User: The target is a luciferase domain-containing protein from Bacteria, and the sequence may be one domain of it. The binder is a minibinder of 80 residues. Mutations are tried on it in sequence, each candidate built on the running best.
Target sequence: MKEKLLDELMQIPGLEEKHWPGRDDGFSSLLYRGKEFAHFHDDFELDLKLTKTLIAREGLSHPENSRVHPNRSKNSQWIELPIVENSDVERIVQLVKMAIQKL
Starting binder sequence: MSPRYRRLRRLVRRLLRRIRAGEVDVSAATEYALEEMERLLDAGELTDAQIAEGRAEILFNDADAFDPDELAEIRRVLGQ

Predicted starting complex, target first:
Amino acid sequence: MKEKLLDELMQIPGLEEKHWPGRDDGFSSLLYRGKEFAHFHDDFELDLKLTKTLIAREGLSHPENSRVHPNRSKNSQWIELPIVENSDVERIVQLVKMAIQKL
Amino acid sequence: MSPRYRRLRRLVRRLLRRIRAGEVDVSAATEYALEEMERLLDAGELTDAQIAEGRAEILFNDADAFDPDELAEIRRVLGQ
């Protein structure tokens, strides 16, 4: 699922994937025109910076039992999005387009 | 270690502790910049140019992640 998502996201002009030295755990960041706005901790979720307003408007909530962000504030600008099925990919592409417009 | 570098190290360590505890969410770029500054501080190798670069990276990516008092401290301590 992550590779399918990346294939679609890389079609967006100005969007890049950055890998970090010493990270062999699947961690990478998404940059738009050099500014980081998202990252993967592994193949199963995208951590996306949206704003508190957009998170609420789009009906998104922080996972109760998050493995990667167990202590995240309900007021965070970042939202953890699962990447499990094709509908997740379609949803995330739309949310990324919203995030980029707010950068 | 100079008083300036002691203040800098205290701020960097405090920010990293809060990030790792989940109290503030930042980009990977900010966390890596803070970790690099901590490493260089501990080695006695951190330069003014590297402090300026780290400050710019943090503010470029995550100025809006910090409350006003903390952001002001970041600007002041890393801007000396």
């Amino acid at each position: 699922m992550k590779e399918k998502l990346l294939d679609e996201l890389m079609q967006i002009p100005g969007l890049e994937e950055k890998h970090w030295p010493g990270r062999d755990d699947g961690f990478s960041s998404l940059l738009y025109r050099g500014k980081e706005f998202a990252h993967f901790h592994d193949d199963f979720e995208l951590d996306l910076k949206l704003t508190k307003t957009l998170i609420a408007r789009e009906g998104l909530s922080h996972p109760e039992n998050s493995r990667v962000h167990p202590n995240r504030s309900k007021n965070s600008q970042w939202i953890e999005l699962p990447i499990v099925e094709n509908s997740d990919v379609e949803r995330i592409v739309q949310l990324v387009k919203m995030a980029i417009q707010k950068l | 270690m100079s008083p300036r570098y002691r203040r800098l190290r205290r701020l960097v360590r405090r920010l990293l502790r809060r990030i790792r505890a989940g109290e503030v969410d930042v980009s990977a770029a900010t966390e890596y910049a803070l970790e690099e500054m901590e490493r260089l501080l501990d080695a006695g190798e951190l330069t003014d140019a590297q402090i300026a670069e780290g400050r710019a990276e943090i503010l470029f990516n995550d100025a809006d992640a910090f409350d006003p008092d903390e952001l002001a401290e970041i600007r002041r301590v890393l801007g000396q």
What does the site on the target look like, and how does the starting binder sit on it?

Advisor: Every structure and every verdict here comes from computation, not from a measurement, so whether any of these designs really binds is unknown. The modelled site is a strand surface edged by loops. It has an aromatic patch (Trp20, Phe27, Trp78), several basic residues (Lys18, Arg23, Lys35, Lys49, Arg72), an acidic Glu36 in the middle and a polar loop from Val68 to Arg72.

The starting binder uses three regions. In the loop before helix 2, its Asp25 forms a salt bridge with the target's Arg72, hydrogen-bonds to Ser76 and packs against Trp78, while Ser27 rests on Glu36. On helix 2, Ala28 and Ala29 sit against Trp20 and their backbones hydrogen-bond to Glu36; Ala28 also reaches Phe27, and Tyr32 covers Trp20 and Arg23. Around the end of helix 3, Phe60 lies on Gly34 and Lys35, Asn61 hydrogen-bonds to the backbone of Glu36, and Asp64 pairs with Lys49 while its backbone bonds to Gln77.

User: The first candidate combines Ala29Glu/Asp62Leu. What happens?

Advisor: The pair is predicted to be strongly damaging, so the starting design remains the running best. Ala29 is a small helix 2 residue against Trp20, and Asp62 is a loop residue just within reach of Lys49. With the mutations, the model no longer places the binder with confidence, so no new contacts can be read. One likely problem is that Glu29 brings a negative charge close to the target's Glu36, though the pair doesn't show which mutation matters more.

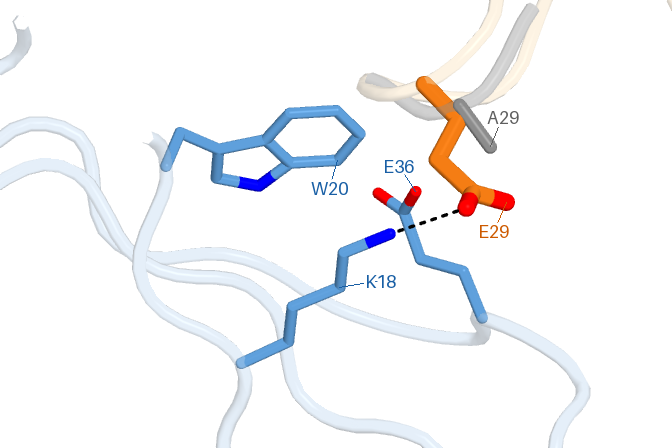
Close-up of Ala29Glu near the target's Lys18, Trp20 and Glu36, with the old side chain in gray, the new one in orange and the target's residues in blue. Here and below, any dashes link polar atoms that lie close in one sampled model; some don't hold up in repeat predictions, and the text doesn't count them.

User: Next come Ser27Ala/Phe60Trp/Asp64Asn, again on the starting design. Do they help?

Advisor: No, the calculation strongly disfavors them, and none is kept. Before the change, Ser27 touches Glu36, Phe60 covers Gly34 and Lys35, and Asp64 holds Lys49 through a salt bridge. Afterwards the binder has no reliable placement. Asn64 is neutral and can't keep that salt bridge, which may be part of the loss; the shares of Ala27 and Trp60 can't be separated from it.

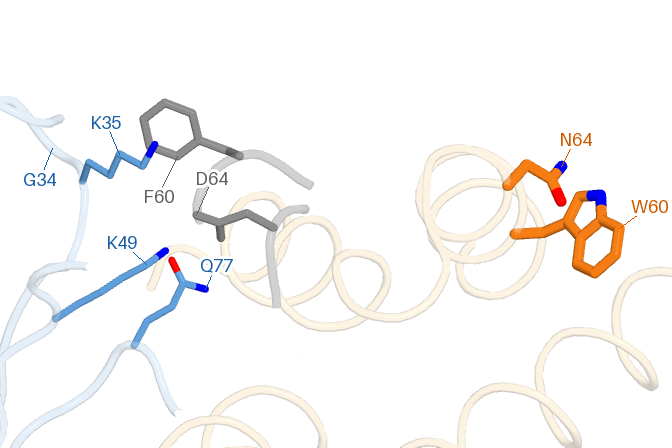
Close-up of Phe60Trp/Asp64Asn laid onto the earlier design's pose, with the target's Gly34, Lys35, Lys49 and Gln77.

User: What about Ala21Glu/Gly22Ala/Ala28Arg?

Advisor: This candidate is expected to help by a large margin, and all three mutations carry forward into the running best. Arg28, on helix 2, still packs against Trp20 and Phe27 and keeps its backbone hydrogen bond to Glu36, despite lying near the like-charged Arg23. Ala22, in the loop, now rests on Asn71, whereas Glu21, at the end of helix 1, has no steady partner. Elsewhere Ser27 gains Trp78 and Asp62 gains a salt bridge with Lys49, while Asp25 loses its packing on Arg72. Arginine's longer side chain probably covers more of the aromatic pair than alanine can, but the three arrive together and no single one earns the credit.

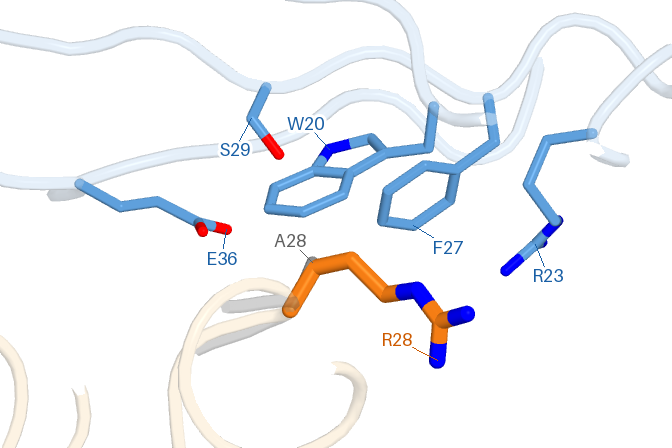
Close-up of Ala28Arg with the target's Trp20, Arg23, Phe27, Ser29 and Glu36.

User: On top of those three, the next candidate has Ala22Asp/Ala29His. Does either position have more to give?

Advisor: Together they bring a further predicted gain, plain rather than large, and both join the running best. Asp22 hydrogen-bonds to His69 and to the backbone of Asn71, and packs on His69, Asn71 and Arg72, where Ala22 met only Asn71. His29 hydrogen-bonds to Lys18 and Glu36 and spreads over Lys18, Trp20, Leu31 and Glu36, keeping the backbone bond to Glu36. Asp25 regains its packing on Arg72, though Ser27 loses Trp78 and Asp62 loses Lys49. The likely reason is that two small nonpolar side chains give way to polar ones in polar surroundings, but the gain can't be divided between them.

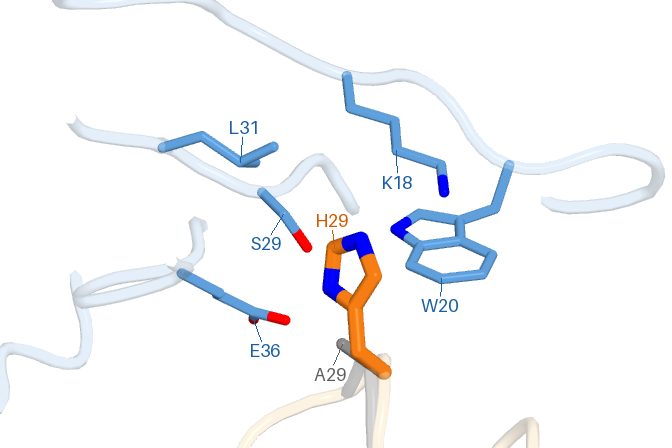
Close-up of Ala29His with the target's Lys18, Trp20, Ser29, Leu31 and Glu36.

User: Now Val26Ile/Phe60Tyr/Asp62Tyr on that design. These look fairly conservative, apart from the last.

Advisor: Even so, a large predicted loss follows, and the running best stands. Val26 is a loop residue only brushing His39 and Trp78, Asp62 lightly meets Lys49 and Trp78, and Phe60 packs on Gly34 and Lys35. The new side chains have no dependable position in the model. The earlier contacts don't explain so large a drop, and nothing here singles out one of the three.

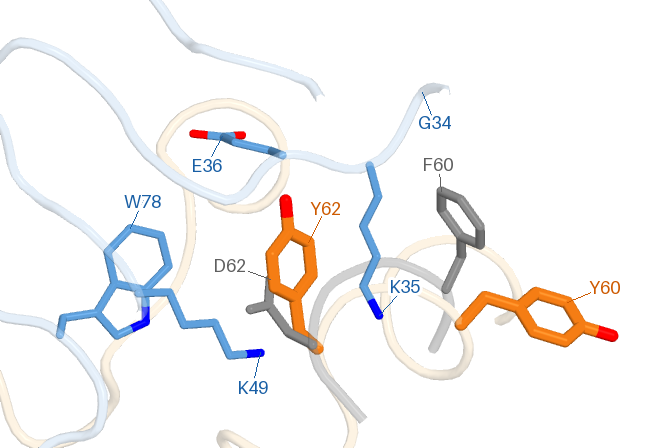
Close-up of Phe60Tyr/Asp62Tyr laid onto the earlier design's pose, with the target's Gly34, Lys35, Glu36, Lys49 and Trp78.

User: And Asp25Leu/Tyr32Phe/Phe60Val?

Advisor: They are disfavored by the calculation, again heavily, and are dropped. Asp25 is the loop residue that pairs with Arg72, bonds to Ser76 and packs on Trp78; Tyr32 lies on Trp20, and Phe60 on Gly34 and Lys35. None of this can be traced in the candidate, whose pose is uncertain. Leu25 has no charge to offer Arg72, which plausibly hurts, but the other two mutations may contribute as well.

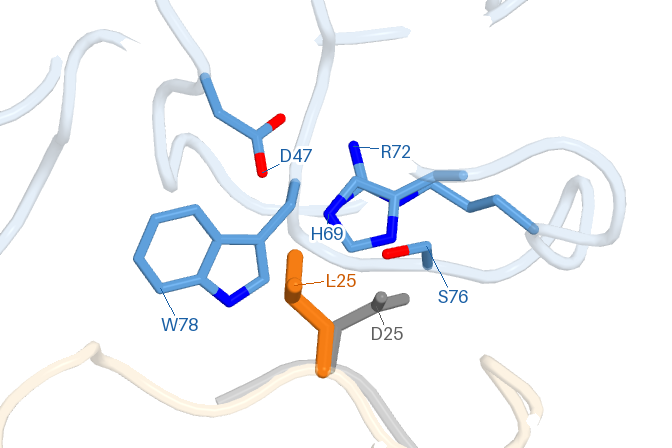
Close-up of Asp25Leu laid onto the earlier design's pose, with the target's Asp47, His69, Arg72, Ser76 and Trp78.

User: Would Ser27Lys/Phe60Gln/Ala65Asn fare differently?

Advisor: The prediction is a steep decline, so nothing changes in the running best. Ser27 rests on Glu36, Phe60 covers Gly34 and Lys35, and Ala65, in the loop after helix 3, only just meets Gln77. The model loses its confident placement of the binder. A lysine near Glu36 should be attractive on charge alone, so the suspicion falls more on Gln60, which is polar and lacks the aromatic ring, but that remains a guess.

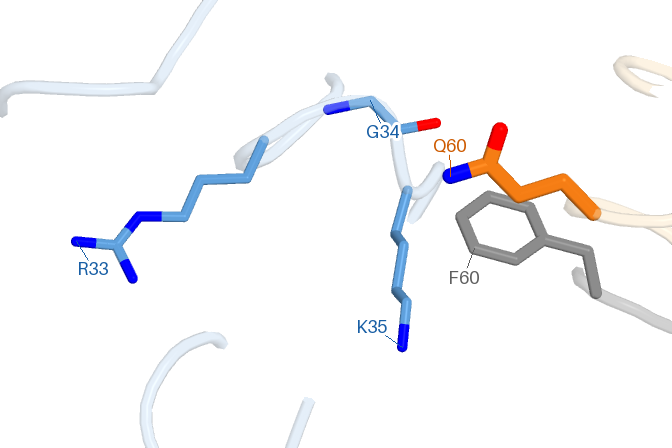
Close-up of Phe60Gln with the target's Arg33, Gly34 and Lys35.

User: Then Asp22Gly/Arg28Ala/Phe60Glu, which puts alanine back at position 28.

Advisor: It is expected to hurt, and badly; the running best keeps Asp22, Arg28 and Phe60. Here the new contacts are readable. Gly22 loses both hydrogen bonds and is left grazing Asn71, Arg72 and Ser73. Glu60 has only a slight contact with Lys35 and none with Gly34. Ala28 still reaches Trp20 and Phe27 and keeps its backbone bond to Glu36, and Tyr32 even gains a hydrogen bond to Arg23. Glycine has no side chain with which to replace the bonds of Asp22, so that loss probably counts, alongside whatever the other two cost.

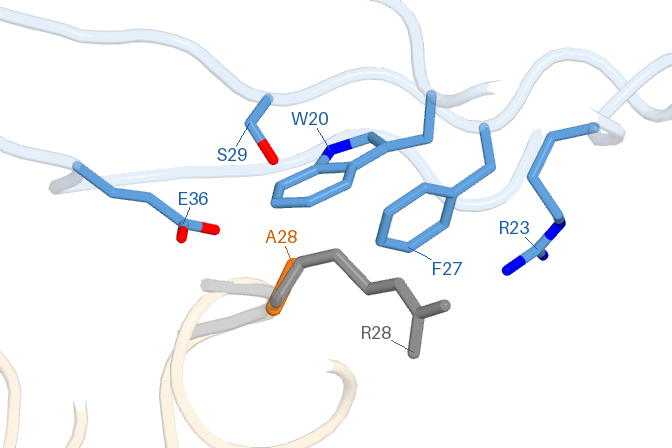
Close-up of Arg28Ala with the target's Trp20, Arg23, Phe27, Ser29 and Glu36.

User: Asp25Ala/Arg28Gln/His29Asp changes three neighboring contact positions at once. What is the verdict?

Advisor: The combination is predicted to be severely damaging and isn't adopted. It replaces the partner of Arg72 and Ser76 at position 25, the arginine lying over Trp20 and Phe27, and the histidine that bonds to Lys18 and Glu36. The resulting pose can't be trusted, so the replacements have no contacts to report. Asp29 would set a negative charge near Glu36, a plausible source of repulsion, though the triple change can't isolate it.

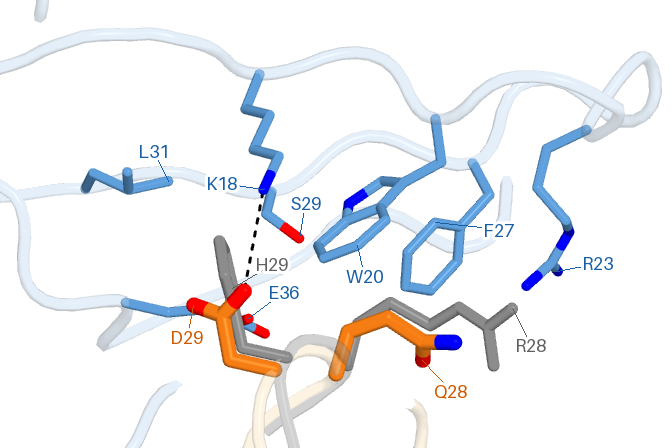
Close-up of His29Asp/Arg28Gln with the target's Lys18, Trp20, Arg23, Phe27, Ser29, Leu31 and Glu36.

User: How does Tyr32Asp/Phe60Tyr/Asp64Leu turn out?

Advisor: Much worse, according to the calculation, and the running best is unchanged. Asp32 still touches Trp20, Tyr60 keeps Lys35 but not Gly34, and Leu64 retains only its backbone bond to Gln77. Asp22 also loses its packing on Arg72, and His29 its packing on Lys18; a new backbone bond from Asn61 to Lys49 doesn't make up for this. The clearest loss is the salt bridge to Lys49, which an uncharged leucine can't form, but all three mutations may share the blame.

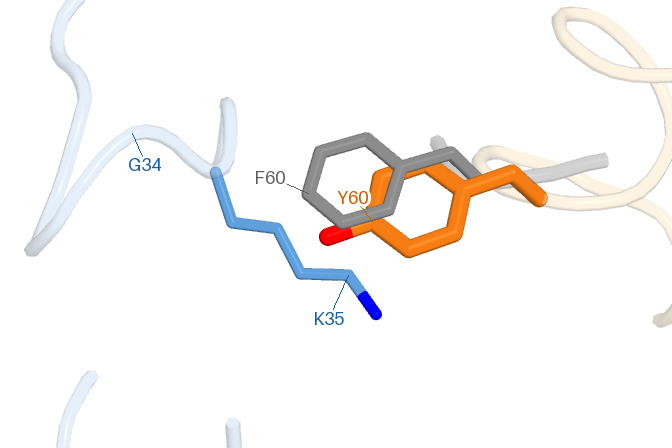
Close-up of Phe60Tyr with the target's Gly34 and Lys35.

User: Asp25Glu/Arg28Leu keeps the acid at position 25. Is that enough?

Advisor: It isn't, in the prediction: the loss is large, and both mutations are left out. Glu25 does keep the salt bridge with Arg72 and the bond to Ser76, but it no longer packs on Trp78. Leu28 holds Trp20 and the backbone bond to Glu36 while exchanging Phe27 for His39. The binder's Glu35 gains a salt bridge with the target's Arg23, whereas His29 loses Lys18 and the backbone of Asp64 loses Gln77. Glutamate's extra length may fit less well beside Trp78, but the leucine could matter just as much.

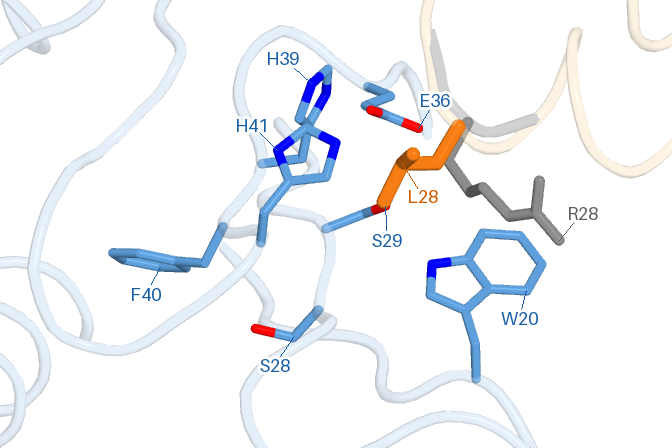
Close-up of Arg28Leu with the target's Trp20, Ser28, Ser29, Glu36, His39, Phe40 and His41.

User: What does Asp22Asn/Val26Leu do?

Advisor: A large predicted loss again, leaving Asp22 and Val26 in place. Asn22 packs only on Asn71, without the hydrogen bonds or the contacts with His69 and Arg72. Leu26 grazes His39 and Trp78 just as Val26 does. Several contacts appear elsewhere: backbone bonds from Asp25 to Trp78 and from Asn61 to Lys49, and a salt bridge between Asp62 and Lys49. Losing the negative charge near Arg72 may explain part of the drop, with the role of Leu26 unresolved.

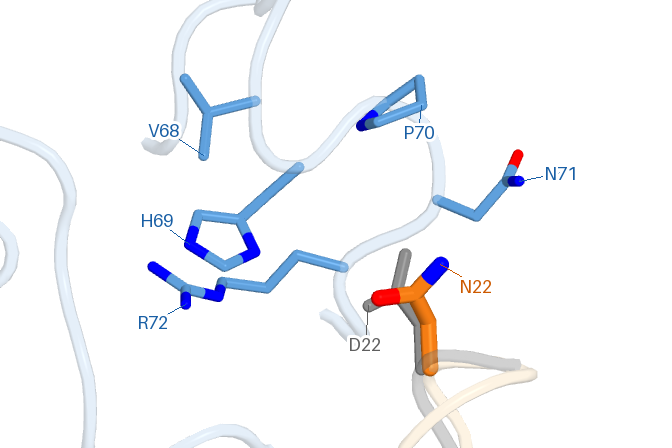
Close-up of Asp22Asn with the target's Val68, His69, Pro70, Asn71 and Arg72.

User: Val26Leu also appears in the next candidate, Val26Leu/Tyr32Phe. And this one?

Advisor: It is strongly disfavored too, and neither mutation is kept. Yet little visibly changes: Leu26 still only skims His39 and Trp78, and Phe32 still packs on Trp20. Asp25 gains a backbone bond to Trp78, while Asp22 loses its packing on Arg72. That is too little to account for the size of the drop. Val26Leu is now in two failed candidates, which makes it suspect without proving it at fault.

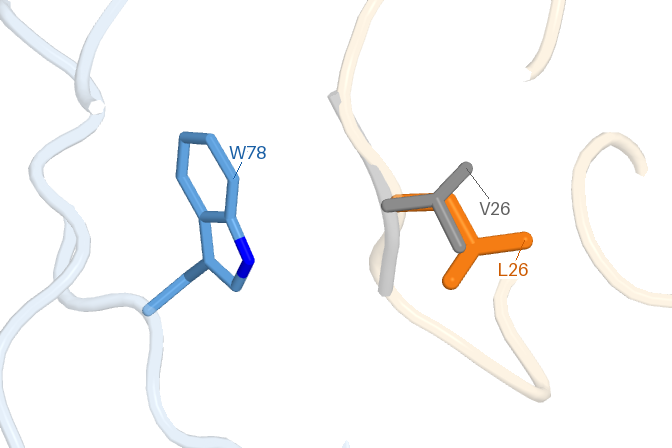
Close-up of Val26Leu with the target's Trp78.

User: What is expected from His29Val/Asn61Arg?

Advisor: Serious harm, so the running best keeps His29 and Asn61. His29 bonds to Lys18 and Glu36 from helix 2, and Asn61, near the end of helix 3, bonds to the backbone of Glu36. The altered binder has no settled pose. Valine's nonpolar side chain can't replace the hydrogen bonds of His29, a reasonable partial explanation, while the effect of Arg61 remains unseparated.

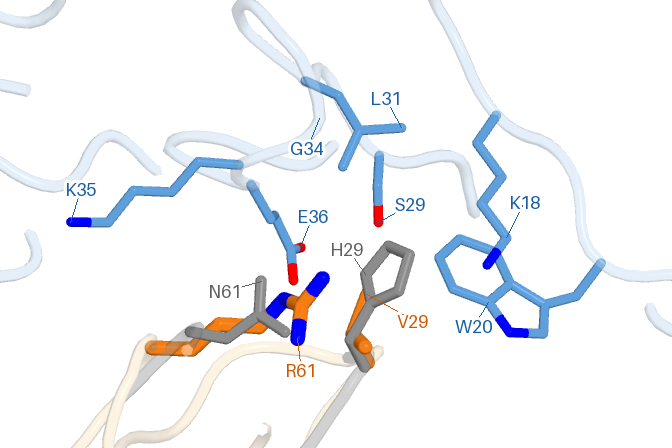
Close-up of His29Val/Asn61Arg with the target's Lys18, Trp20, Ser29, Leu31, Gly34, Lys35 and Glu36.

User: And Asp25Asn/Arg28His?

Advisor: This pair is predicted to be tolerated: it comes out about level with the running best, which isn't replaced. Asn25 hydrogen-bonds to both Arg72 and Ser76 and still packs on Arg72 and Trp78, though without the salt bridge. His28 stays on Trp20 and Phe27 with its backbone bond to Glu36, and the like charge near Arg23 disappears. Ser27 picks up Trp78. Both replacements are polar and preserve most of the old contacts, which probably explains the near-tie, although a small loss at one position could be hidden by a small gain at the other.

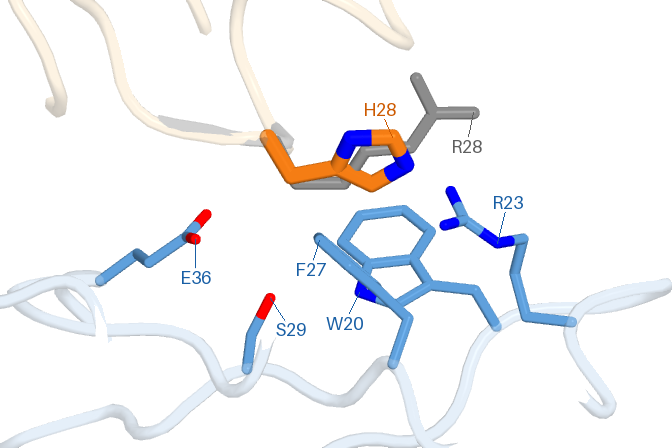
Close-up of Arg28His with the target's Trp20, Arg23, Phe27, Ser29 and Glu36.

User: Asp22Leu/Arg28Asn changes position 28 to another polar residue. Does it hold up as well?

Advisor: No, it is expected to be far inferior, and the running best stays as it was. Asp22 gives up its bonds to His69 and the Asn71 backbone, and Arg28 its place over Trp20 and Phe27; no trustworthy arrangement replaces them. Leucine can't form side-chain hydrogen bonds in the polar loop, so it is a likely contributor, with Asn28 possibly another.

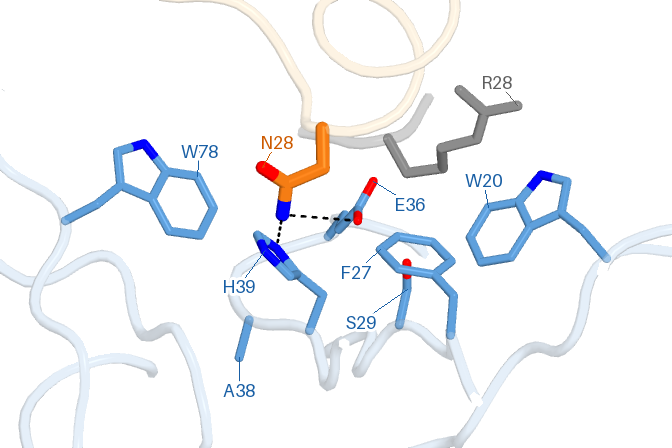
Close-up of Arg28Asn with the target's Trp20, Phe27, Ser29, Glu36, Ala38, His39 and Trp78.

User: Next, Asp25His/Phe60Lys/Asn61Ser.

Advisor: The calculation marks this as heavily damaging, and none of it is carried forward. His25 packs on Arg72, Ser76 and Trp78 but loses the salt bridge and the hydrogen bond. Lys60 barely reaches Gly34 and Lys35, and Ser61 swaps its bond to the Glu36 backbone for a faint contact with Lys49. Asp22 loses its bond to the Asn71 backbone and His29 its packing on Lys18, while Ser27 gains Trp78. Lys60 probably repels the like-charged Lys35, but it is one of several losses.

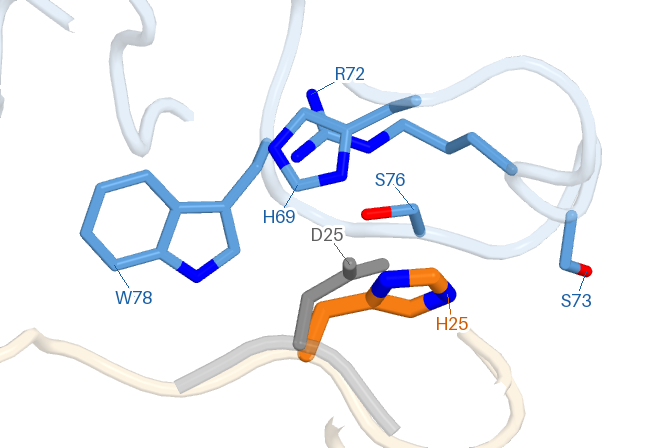
Close-up of Asp25His with the target's His69, Arg72, Ser73, Ser76 and Trp78.

User: And Arg28Trp/Phe60Met, with a large aromatic residue over the aromatic patch?

Advisor: A large loss is predicted here as well, and the running best stands. Trp28 packs on Trp20 and Phe27, keeps the backbone bond to Glu36 and removes the like charge near Arg23, so its own contacts show no fault. Met60 merely grazes Lys35 and misses Gly34, and His29 loses Lys18. The absence of an aromatic ring at position 60 may matter, but Trp28 can't be cleared.

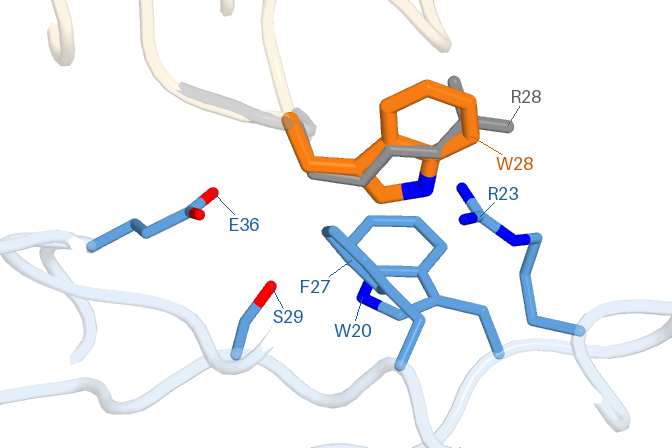
Close-up of Arg28Trp with the target's Trp20, Arg23, Phe27, Ser29 and Glu36.

User: Which design is the overall best, then?

Advisor: It is the one carrying Ala21Glu/Gly22Asp/Ala28Arg/Ala29His relative to the start, and it is predicted to be far better than the starting design, with a confidently modelled interface.
Final binder sequence: MSPRYRRLRRLVRRLLRRIREDEVDVSRHTEYALEEMERLLDAGELTDAQIAEGRAEILFNDADAFDPDELAEIRRVLGQ

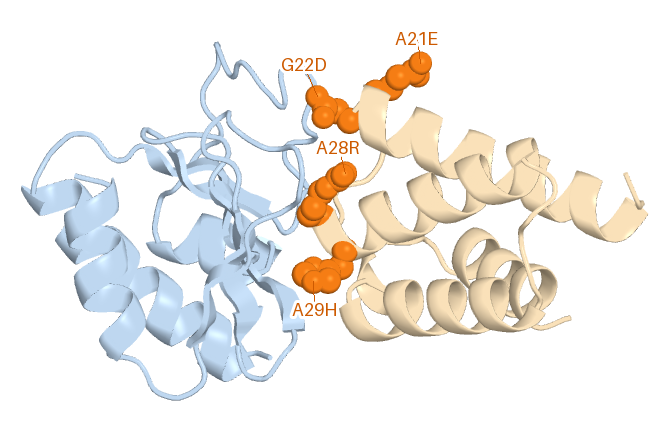
The whole final complex, with the target in pale blue, the binder in pale orange and the side chains that differ from the start as orange spheres.

User: What does this target seem to want from a binder?

Advisor: The predictions favor a polar, partly acidic loop leading into helix 2. Position 22 favors aspartate, which reaches His69 and Asn71; glycine, asparagine and leucine all appear in losing candidates. Position 25 also favors aspartate for Arg72 and Ser76. Asparagine is tolerated there alongside Arg28His, while glutamate, alanine, leucine and histidine occur only in losing combinations.

On helix 2, position 28 favors arginine over Trp20 and Phe27, with histidine a possible alternative. Position 29 favors histidine between Lys18 and Glu36; acidic residues look risky beside Glu36, and valine also fares badly. Tyr32 is best kept over Trp20.

Near the end of helix 3, phenylalanine at position 60 is the safest choice on Gly34 and Lys35, since every replacement tried there sits in a losing candidate. Asn61 is worth keeping for the Glu36 backbone, and Asp64 for its salt bridge with Lys49. Val26 and Ser27 are also better left alone, though their contacts don't show why.

One doubt covers all of this: the mutations always come in groups, so these are preferences for whole combinations, and no position's own contribution is settled.